Biochemist: The target is a protein from an unclassified Campylobacter that contains a type I restriction enzyme HsdR N-terminal domain. Our sequence may be just one domain of it.

Target: MSNKTLNCPIRGELKVKEKAKDDLTFTEEYRRIECVKELLNLGYPKERFDFEKIVWDNLGNSGRNNIRADIVIYDDDKKEKIFLIAEIKRDDVNKKNETIETQLKPPLIKNKATYGIYYDGVENVFLDVGGGLRTRISFCKISKV

Starting minibinder, 63 residues: METPEEKAARRAEVEAVVDAMEREFARQGRRAMKRSGGSAEQYRRELRLFMREVERVAEEYLA

The two are predicted to dock like this:
Amino acid sequence: MSNKTLNCPIRGELKVKEKAKDDLTFTEEYRRIECVKELLNLGYPKERFDFEKIVWDNLGNSGRNNIRADIVIYDDDKKEKIFLIAEIKRDDVNKKNETIETQLKPPLIKNKATYGIYYDGVENVFLDVGGGLRTRISFCKISKV
Amino acid sequence: METPEEKAARRAEVEAVVDAMEREFARQGRRAMKRSGGSAEQYRRELRLFMREVERVAEEYLA
Repeated sequence: MSNKTLNCPIRGELKVKEKAKDDLTFTEEYRRIECVKELLNLGYPKERFDFEKIVWDNLGNSGRNNIRADIVIYDDDKKEKIFLIAEIKRDDVNKKNETIETQLKPPLIKNKATYGIYYDGVENVFLDVGGGLRTRISFCKISKV
Repeated sequence: METPEEKAARRAEVEAVVDAMEREFARQGRRAMKRSGGSAEQYRRELRLFMREVERVAEEYLA
């Protein structure tokens, strides 16, 4: 019943299911691909995406406290400056605020990124980092300059 | 152009993030220690070192 593969517009075919074992809830990868499609539709260039990027690397701790972002969009084609970070979750409302505070806001601060997204496909949260990390905004196009 | 009130609010928001990070990474460290058999002292030292980095980054952001 569940699709055994998903097709990402950027990463191509992925050997992951659309639905979880319960055949009712969507997988995290499905939600990640939804987020990718929405960002592409807003005009973010596909060549500036990165996936599963370490956005806070604690070299002195053997990676124990590393923070890994689901989706990163860079400021330009040199991929030196992170513009946007997105954190993807399944429908887990009880973990939403914890995830934003511990997985999304810290790398936004660390990398001086412009925008952050918490994406669960149900009640997404958008942050303008220059607006004090509390601002909820609609999706924004990135600067191509 | 940032008012003193806006500056204080931004600092409070960042400090809340730092506190949340310490709680979460303390919890993750305890889980990793149980899986690997590491010592509590090593875990606490590693957390303190990481949190010094976090606090440095937070102050740079607030500057």

Where is the site?

Structural biologist: The binder's two helices lie against target Trp56, the stretch from Asn58 to Ile67, and a helical face including Thr102, Pro106, Ile109 and Lys110. All structures and outcomes here are computed predictions, with no assay behind them. Each round mutates the best design so far, the incumbent, and is judged against it.

Biochemist: Does lysine in place of the binder's Glu53 leave binding unchanged?

Structural biologist: No, predicted binding falls sharply. Glu53 rests against target Trp56 and forms a salt bridge with Lys110, whereas the variant has no reliable placement. Facing one lysine with another probably turns attraction into repulsion.

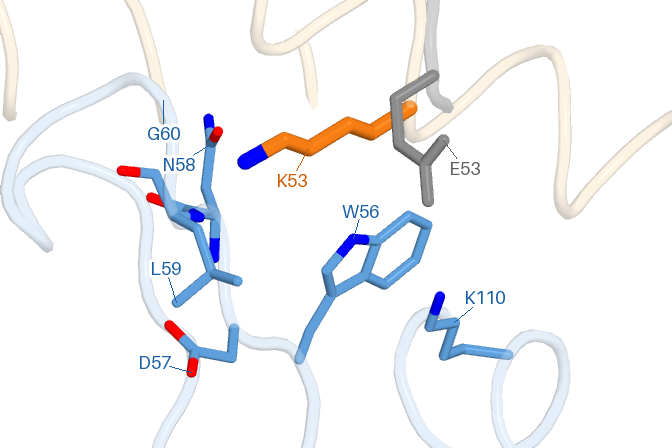
Lysine in place of Glu53, overlaid on the earlier pose near target Trp56 and Lys110, with the old side chain gray, the new orange and target residues blue. In every panel, a dashed line is a polar contact in that particular model; the text counts only contacts that most of the models share.

Biochemist: What's the effect of serine in place of Glu24 with lysine in place of Glu46?

Structural biologist: Neutral, as predicted, so the incumbent stays. Ser24 keeps the contact with target Thr102 and removes a negative charge near Glu98. Lys46 gives up the salt bridge to target Arg64 and only grazes Gly60 and Asn61. A gain and a loss may cancel, or neither may matter much.

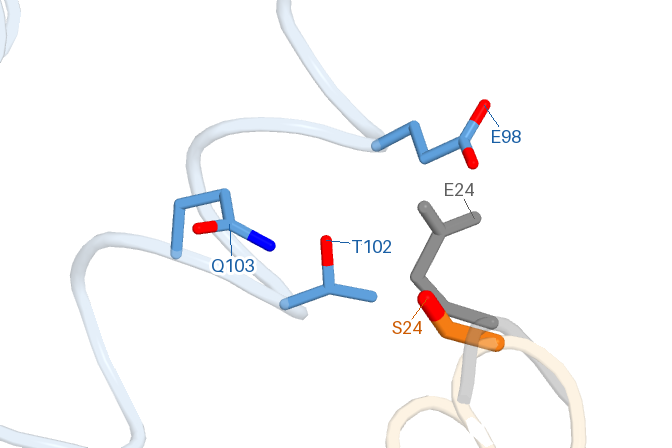
Serine in place of Glu24, with target Glu98, Thr102 and Gln103.

Biochemist: Does isoleucine in place of Val57 make a better or a worse binder?

Structural biologist: A worse one, by prediction. Valine touches target Trp56, Ile109 and Lys110. Isoleucine loses Ile109, and the binder's Glu53 stops packing against Trp56. Even one extra carbon seems to disturb the fit.

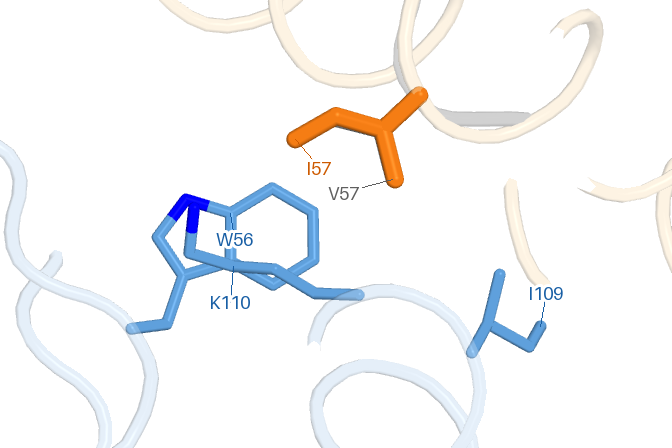
Isoleucine in place of Val57, with target Trp56, Ile109 and Lys110.

Biochemist: Is binding unchanged with isoleucine in place of Glu13 and threonine in place of Phe25?

Structural biologist: No, computed binding drops steeply. Glu13 pairs with target Lys105 and Arg134, while Phe25 lies against Asn65 and Ile67. The variant lacks both the charge and the ring and cannot be placed with confidence. Either loss could be responsible.

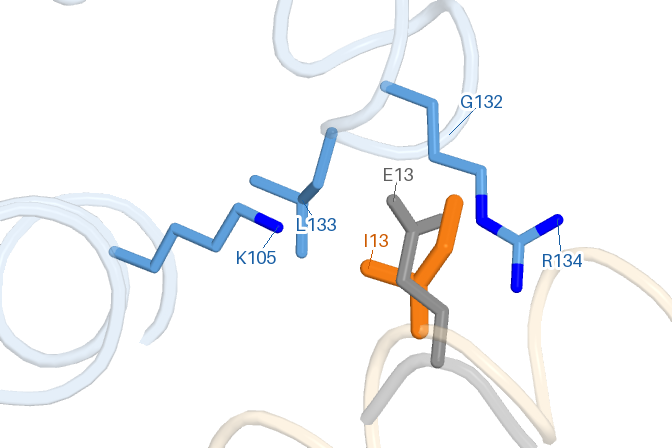
Isoleucine in place of Glu13, overlaid on the earlier pose near target Lys105, Leu133 and Arg134.

Biochemist: In brief, what's the effect of leucine in place of Phe50 with glutamine in place of Tyr61?

Structural biologist: Strongly negative in the prediction. Phe50 meets target Asn58 and Asn65. Tyr61 covers target Ile109 and Val129 and hydrogen-bonds to the latter's backbone. With both rings gone, no dependable pose emerges, and I can't separate their contributions.

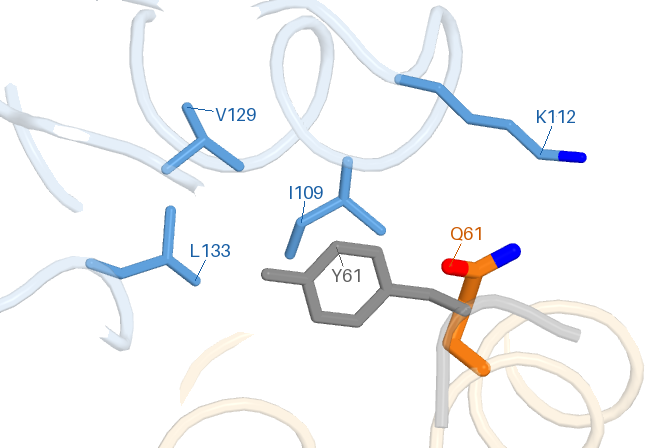
Glutamine in place of Tyr61, overlaid on the earlier pose near target Ile109 and Val129.

Biochemist: Better or worse with leucine in place of Glu13 and phenylalanine in place of Glu46?

Structural biologist: Predicted to be much worse, with no settled pose. Hydrophobic side chains cannot replace the salt bridges from Glu13 to target Lys105 and Arg134, or from Glu46 to Arg64. Round two tolerates losing the Arg64 bridge, which casts suspicion on position 13, though the new ring could also interfere.

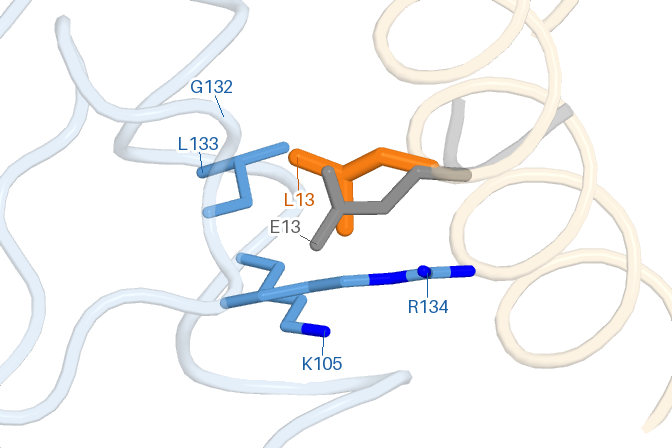
Leucine in place of Glu13, overlaid on the earlier pose near target Lys105, Leu133 and Arg134.

Biochemist: Does leucine in place of Met21 leave binding as it is?

Structural biologist: No, modelled binding goes down. Methionine reaches target Trp56 and Pro106. Leucine keeps Pro106 but trades Trp56 for Thr102, and a new hydrogen bond from binder Glu53 to Trp56 doesn't compensate. The longer, flexible chain probably reaches the tryptophan more easily.

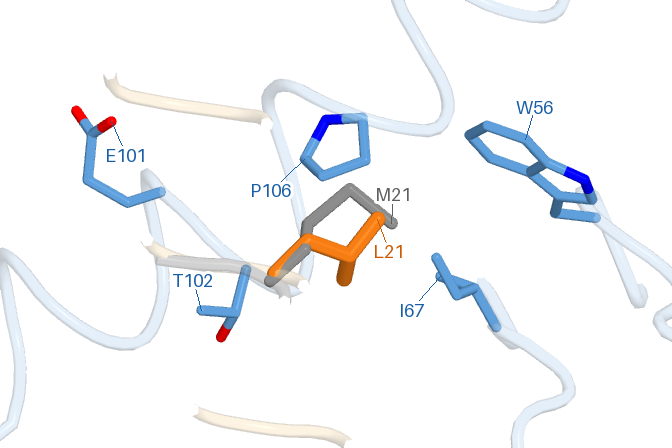
Leucine in place of Met21, with target Trp56, Thr102 and Pro106.

Biochemist: What's the effect of phenylalanine in place of Met21 with threonine in place of Phe25?

Structural biologist: Heavily negative, computationally, and the binder's position becomes uncertain. A rigid ring may crowd the space by target Trp56 and Pro106, while threonine may be too short to cover Asn65 and Ile67. Neither mutation appears alone, so the cause stays open.

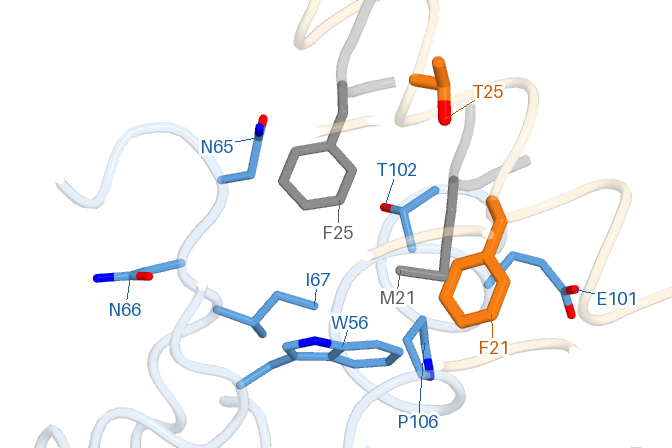
Phenylalanine in place of Met21 and threonine in place of Phe25, overlaid on the earlier pose near target Trp56, Asn65, Ile67 and Pro106.

Biochemist: Does arginine in place of Glu53 give a better or a worse binder?

Structural biologist: A far worse one, the prediction says, with no trustworthy pose. Like lysine, arginine puts positive charge where glutamate pairs with target Lys110, beside Trp56. Two single mutations now suggest that this spot rejects a long, positive side chain.

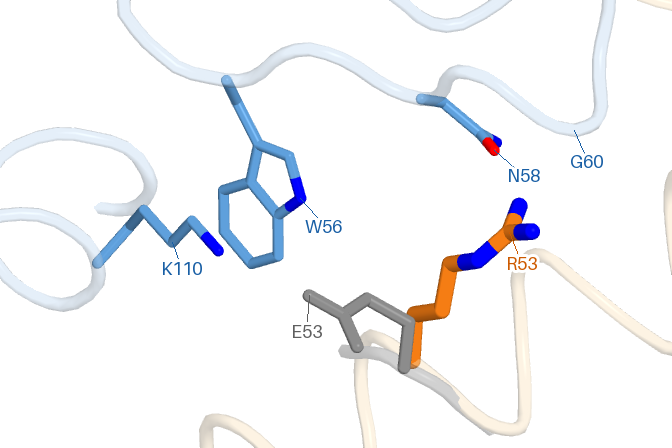
Arginine in place of Glu53, overlaid on the earlier pose near target Trp56 and Lys110.

Biochemist: Does binding stay the same with glutamine in place of Val17 and leucine in place of Met21?

Structural biologist: No, expected binding falls a long way. Val17 sits against target Lys105 and Pro106, next to Met21. Leucine alone is worse but retains a pose, whereas this pair has no convincing one. Glutamine probably adds harm by pushing a polar group into hydrophobic packing.

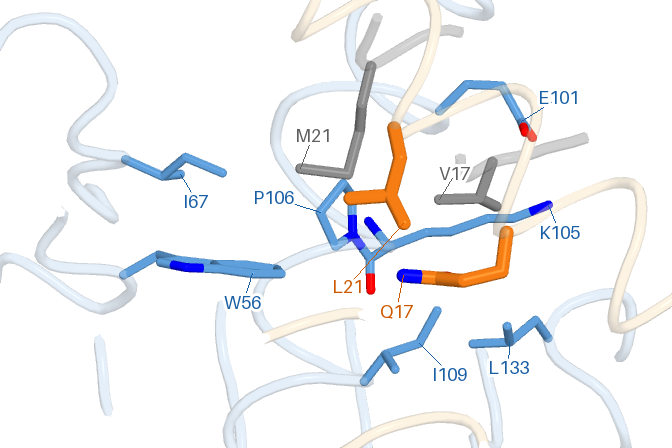
Glutamine in place of Val17 and leucine in place of Met21, overlaid on the earlier pose near target Trp56, Lys105 and Pro106.

Biochemist: And the effect of isoleucine in place of Met21 with tyrosine in place of Glu46?

Structural biologist: Predicted to be very negative, leaving the placement unresolved. Branched isoleucine may miss methionine's contact with target Trp56, and tyrosine brings bulk without charge to target Arg64. Either could account for it.

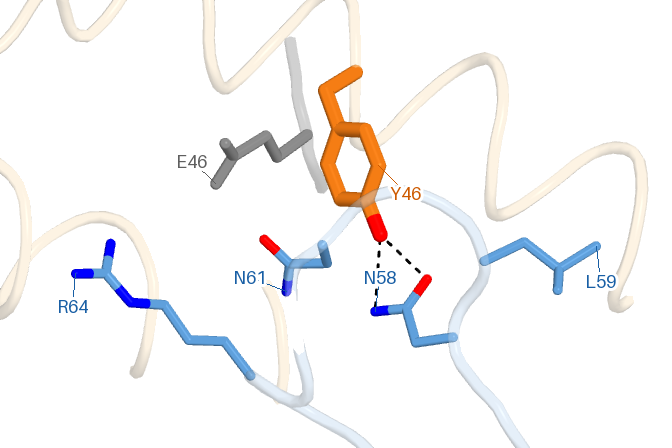
Tyrosine in place of Glu46, with target Asn58, Leu59, Asn61 and Arg64.

Biochemist: Better or worse with alanine in place of Met21 and glutamine in place of Val57?

Structural biologist: Far worse as modelled, with no credible pose. Both original residues touch target Trp56. Alanine is short and glutamine is polar, so together they plausibly strip away much of the tryptophan's hydrophobic cover.

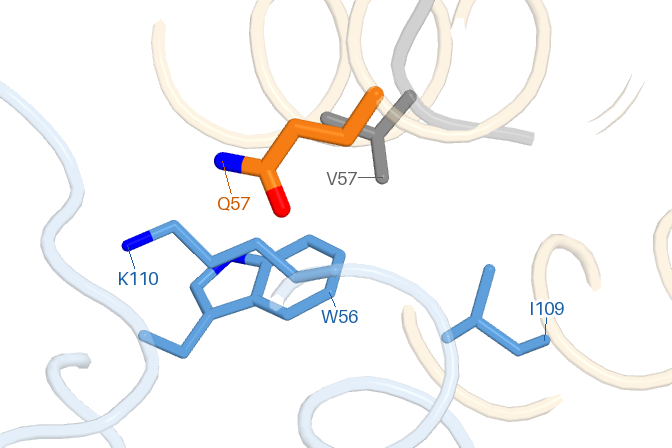
Glutamine in place of Val57, with target Trp56, Ile109 and Lys110.

Biochemist: Is binding unchanged with tyrosine in place of Phe25 and aspartate in place of Ala32?

Structural biologist: No, predicted binding goes up, and this becomes the incumbent. Tyr25 keeps target Asn65 but loses Ile67. Ala32 touches target Arg64, while Asp32 holds no consistent contact, although its charge might suit that arginine.

Elsewhere, binder Phe50 and Glu53 gain target Leu59, and Glu53 hydrogen-bonds to Trp56. The salt bridges to target Lys110 and Lys112 disappear, as does the hydrogen bond to Val129. The contacts don't clearly explain the gain, and neither mutation can take sole credit.

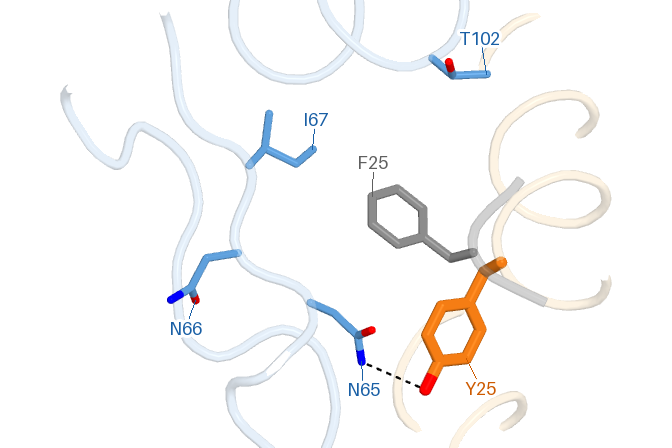
Tyrosine in place of Phe25, with target Asn65, Asn66, Ile67 and Thr102.

Biochemist: What's the effect of tyrosine in place of Glu46 with glutamate in place of Tyr61?

Structural biologist: Severely negative by computation, with no firm pose. Position 46 loses its charge pairing with target Arg64, and position 61 offers a carboxylate to hydrophobic Ile109 and Val129. Both look unfavorable, but their effects are entangled.

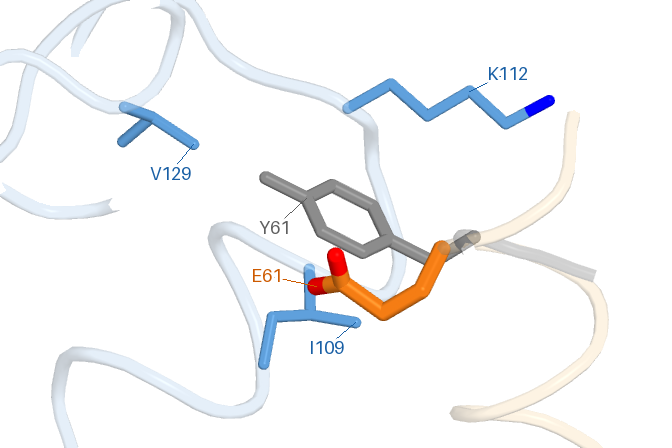
Glutamate in place of Tyr61, overlaid on the earlier pose near target Ile109, Lys112 and Val129.

Biochemist: Does arginine in place of Ala20 make a better or a worse binder?

Structural biologist: Neither; predicted binding stays comparable, and Ala20 is kept. Alanine hardly reaches target Glu101 and Thr102. Arginine forms a salt bridge with Glu101, and binder Glu13 gains one with Arg134. However, binder Glu46 loses its bridge to Arg64 and Phe50 loses Asn65, so the changes may offset each other.

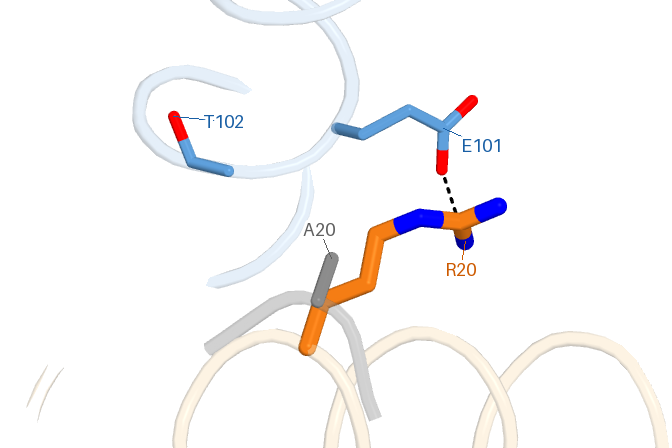
Arginine in place of Ala20, with target Glu101 and Thr102.

Biochemist: Does isoleucine in place of Phe50 leave binding unchanged?

Structural biologist: No, computed binding rises greatly, making this the incumbent. Isoleucine touches the same target residues, Leu59 and Asn65. What's new is that binder Tyr25 hydrogen-bonds to the backbone of Asn65, and binder Gln28 also bonds to that residue. The smaller side chain may let the loop settle closer. The gain comes even though target Arg64 loses its bridge to Glu46 and now has the binder's Arg35 nearby.

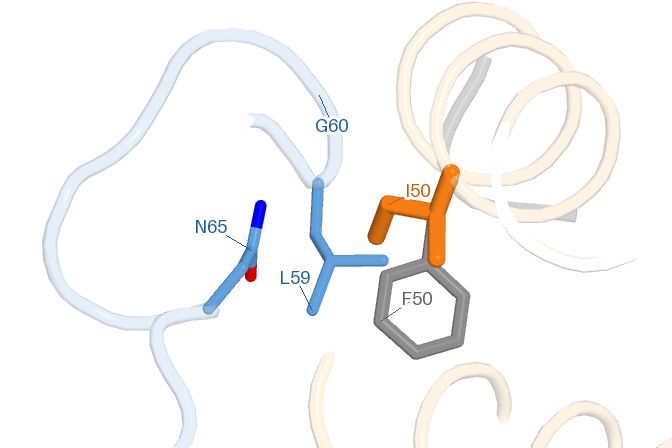
Isoleucine in place of Phe50, with target Leu59, Gly60 and Asn65.

Biochemist: What's the effect of serine in place of Ile50 with leucine in place of Val54?

Structural biologist: Markedly negative in the model. Ser50 hydrogen-bonds to target Asn58 but abandons Leu59 and Asn65. Leu54 still touches target Trp56, yet binder Met21 loses it, and binder Val14 and Val17 lose Ile109. Serine may be too small, or leucine may wedge the surfaces apart. A restored bridge from binder Glu60 to Lys112 doesn't make up for it.

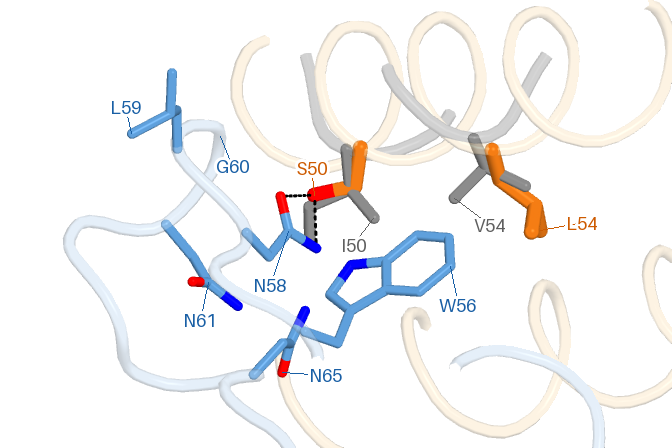
Serine in place of Ile50 and leucine in place of Val54, with target Trp56, Asn58, Leu59 and Asn65.

Biochemist: Better or worse with lysine in place of Tyr61?

Structural biologist: Much worse, by prediction, and no pose is reliable. The tyrosine ring lies against target Ile109. Lysine probably covers it poorly and brings positive charge toward target Lys112. This single mutation shows that position 61 matters in its own right.

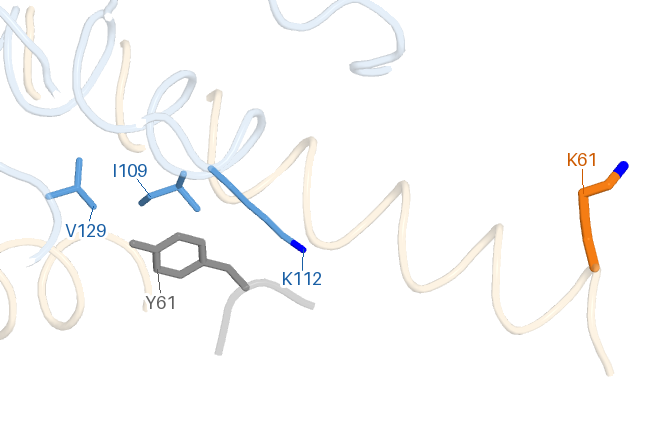
Lysine in place of Tyr61, overlaid on the earlier pose near target Ile109, Lys112 and Val129.

Biochemist: Which design is best overall?

Structural biologist: The one from round sixteen, carrying Tyr25, Asp32 and Ile50. It is predicted to bind far better than the start, with a confidently modelled interface.

Final design: METPEEKAARRAEVEAVVDAMEREYARQGRRDMKRSGGSAEQYRRELRLIMREVERVAEEYLA

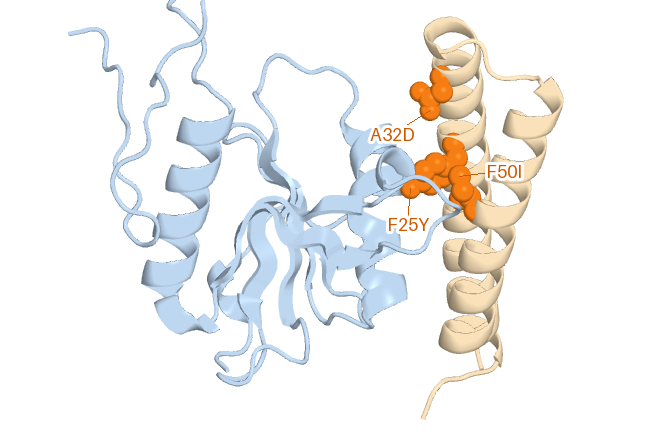
The whole final complex, with the target pale blue, the binder pale orange and side chains that differ from the start as orange spheres.

Biochemist: So what does this target want from a binder?

Structural biologist: The predictions favor closely fitted hydrophobic contacts on target Trp56, Pro106 and Ile109. That means flexible methionine at binder position 21, compact valine at 57 and probably at 17 and 54, and tyrosine at 61. Against target Leu59 and Asn65 they prefer isoleucine to phenylalanine at 50, with Tyr25 and Gln28 hydrogen-bonding to Asn65.

They also favor Glu53, which ends up hydrogen-bonded to target Trp56. With less certainty, they support Glu13 beside target Leu133, Asp32, which finally pairs with Arg64, and Glu46, which bonds to the backbone of Asn61 and Ser62.

They disfavor positive charge at 53 or 61, branching at 21 and extra bulk at 57, and probably polar residues within the hydrophobic patch. Individual salt bridges come and go, so close fit appears to matter more than adding another charge pair.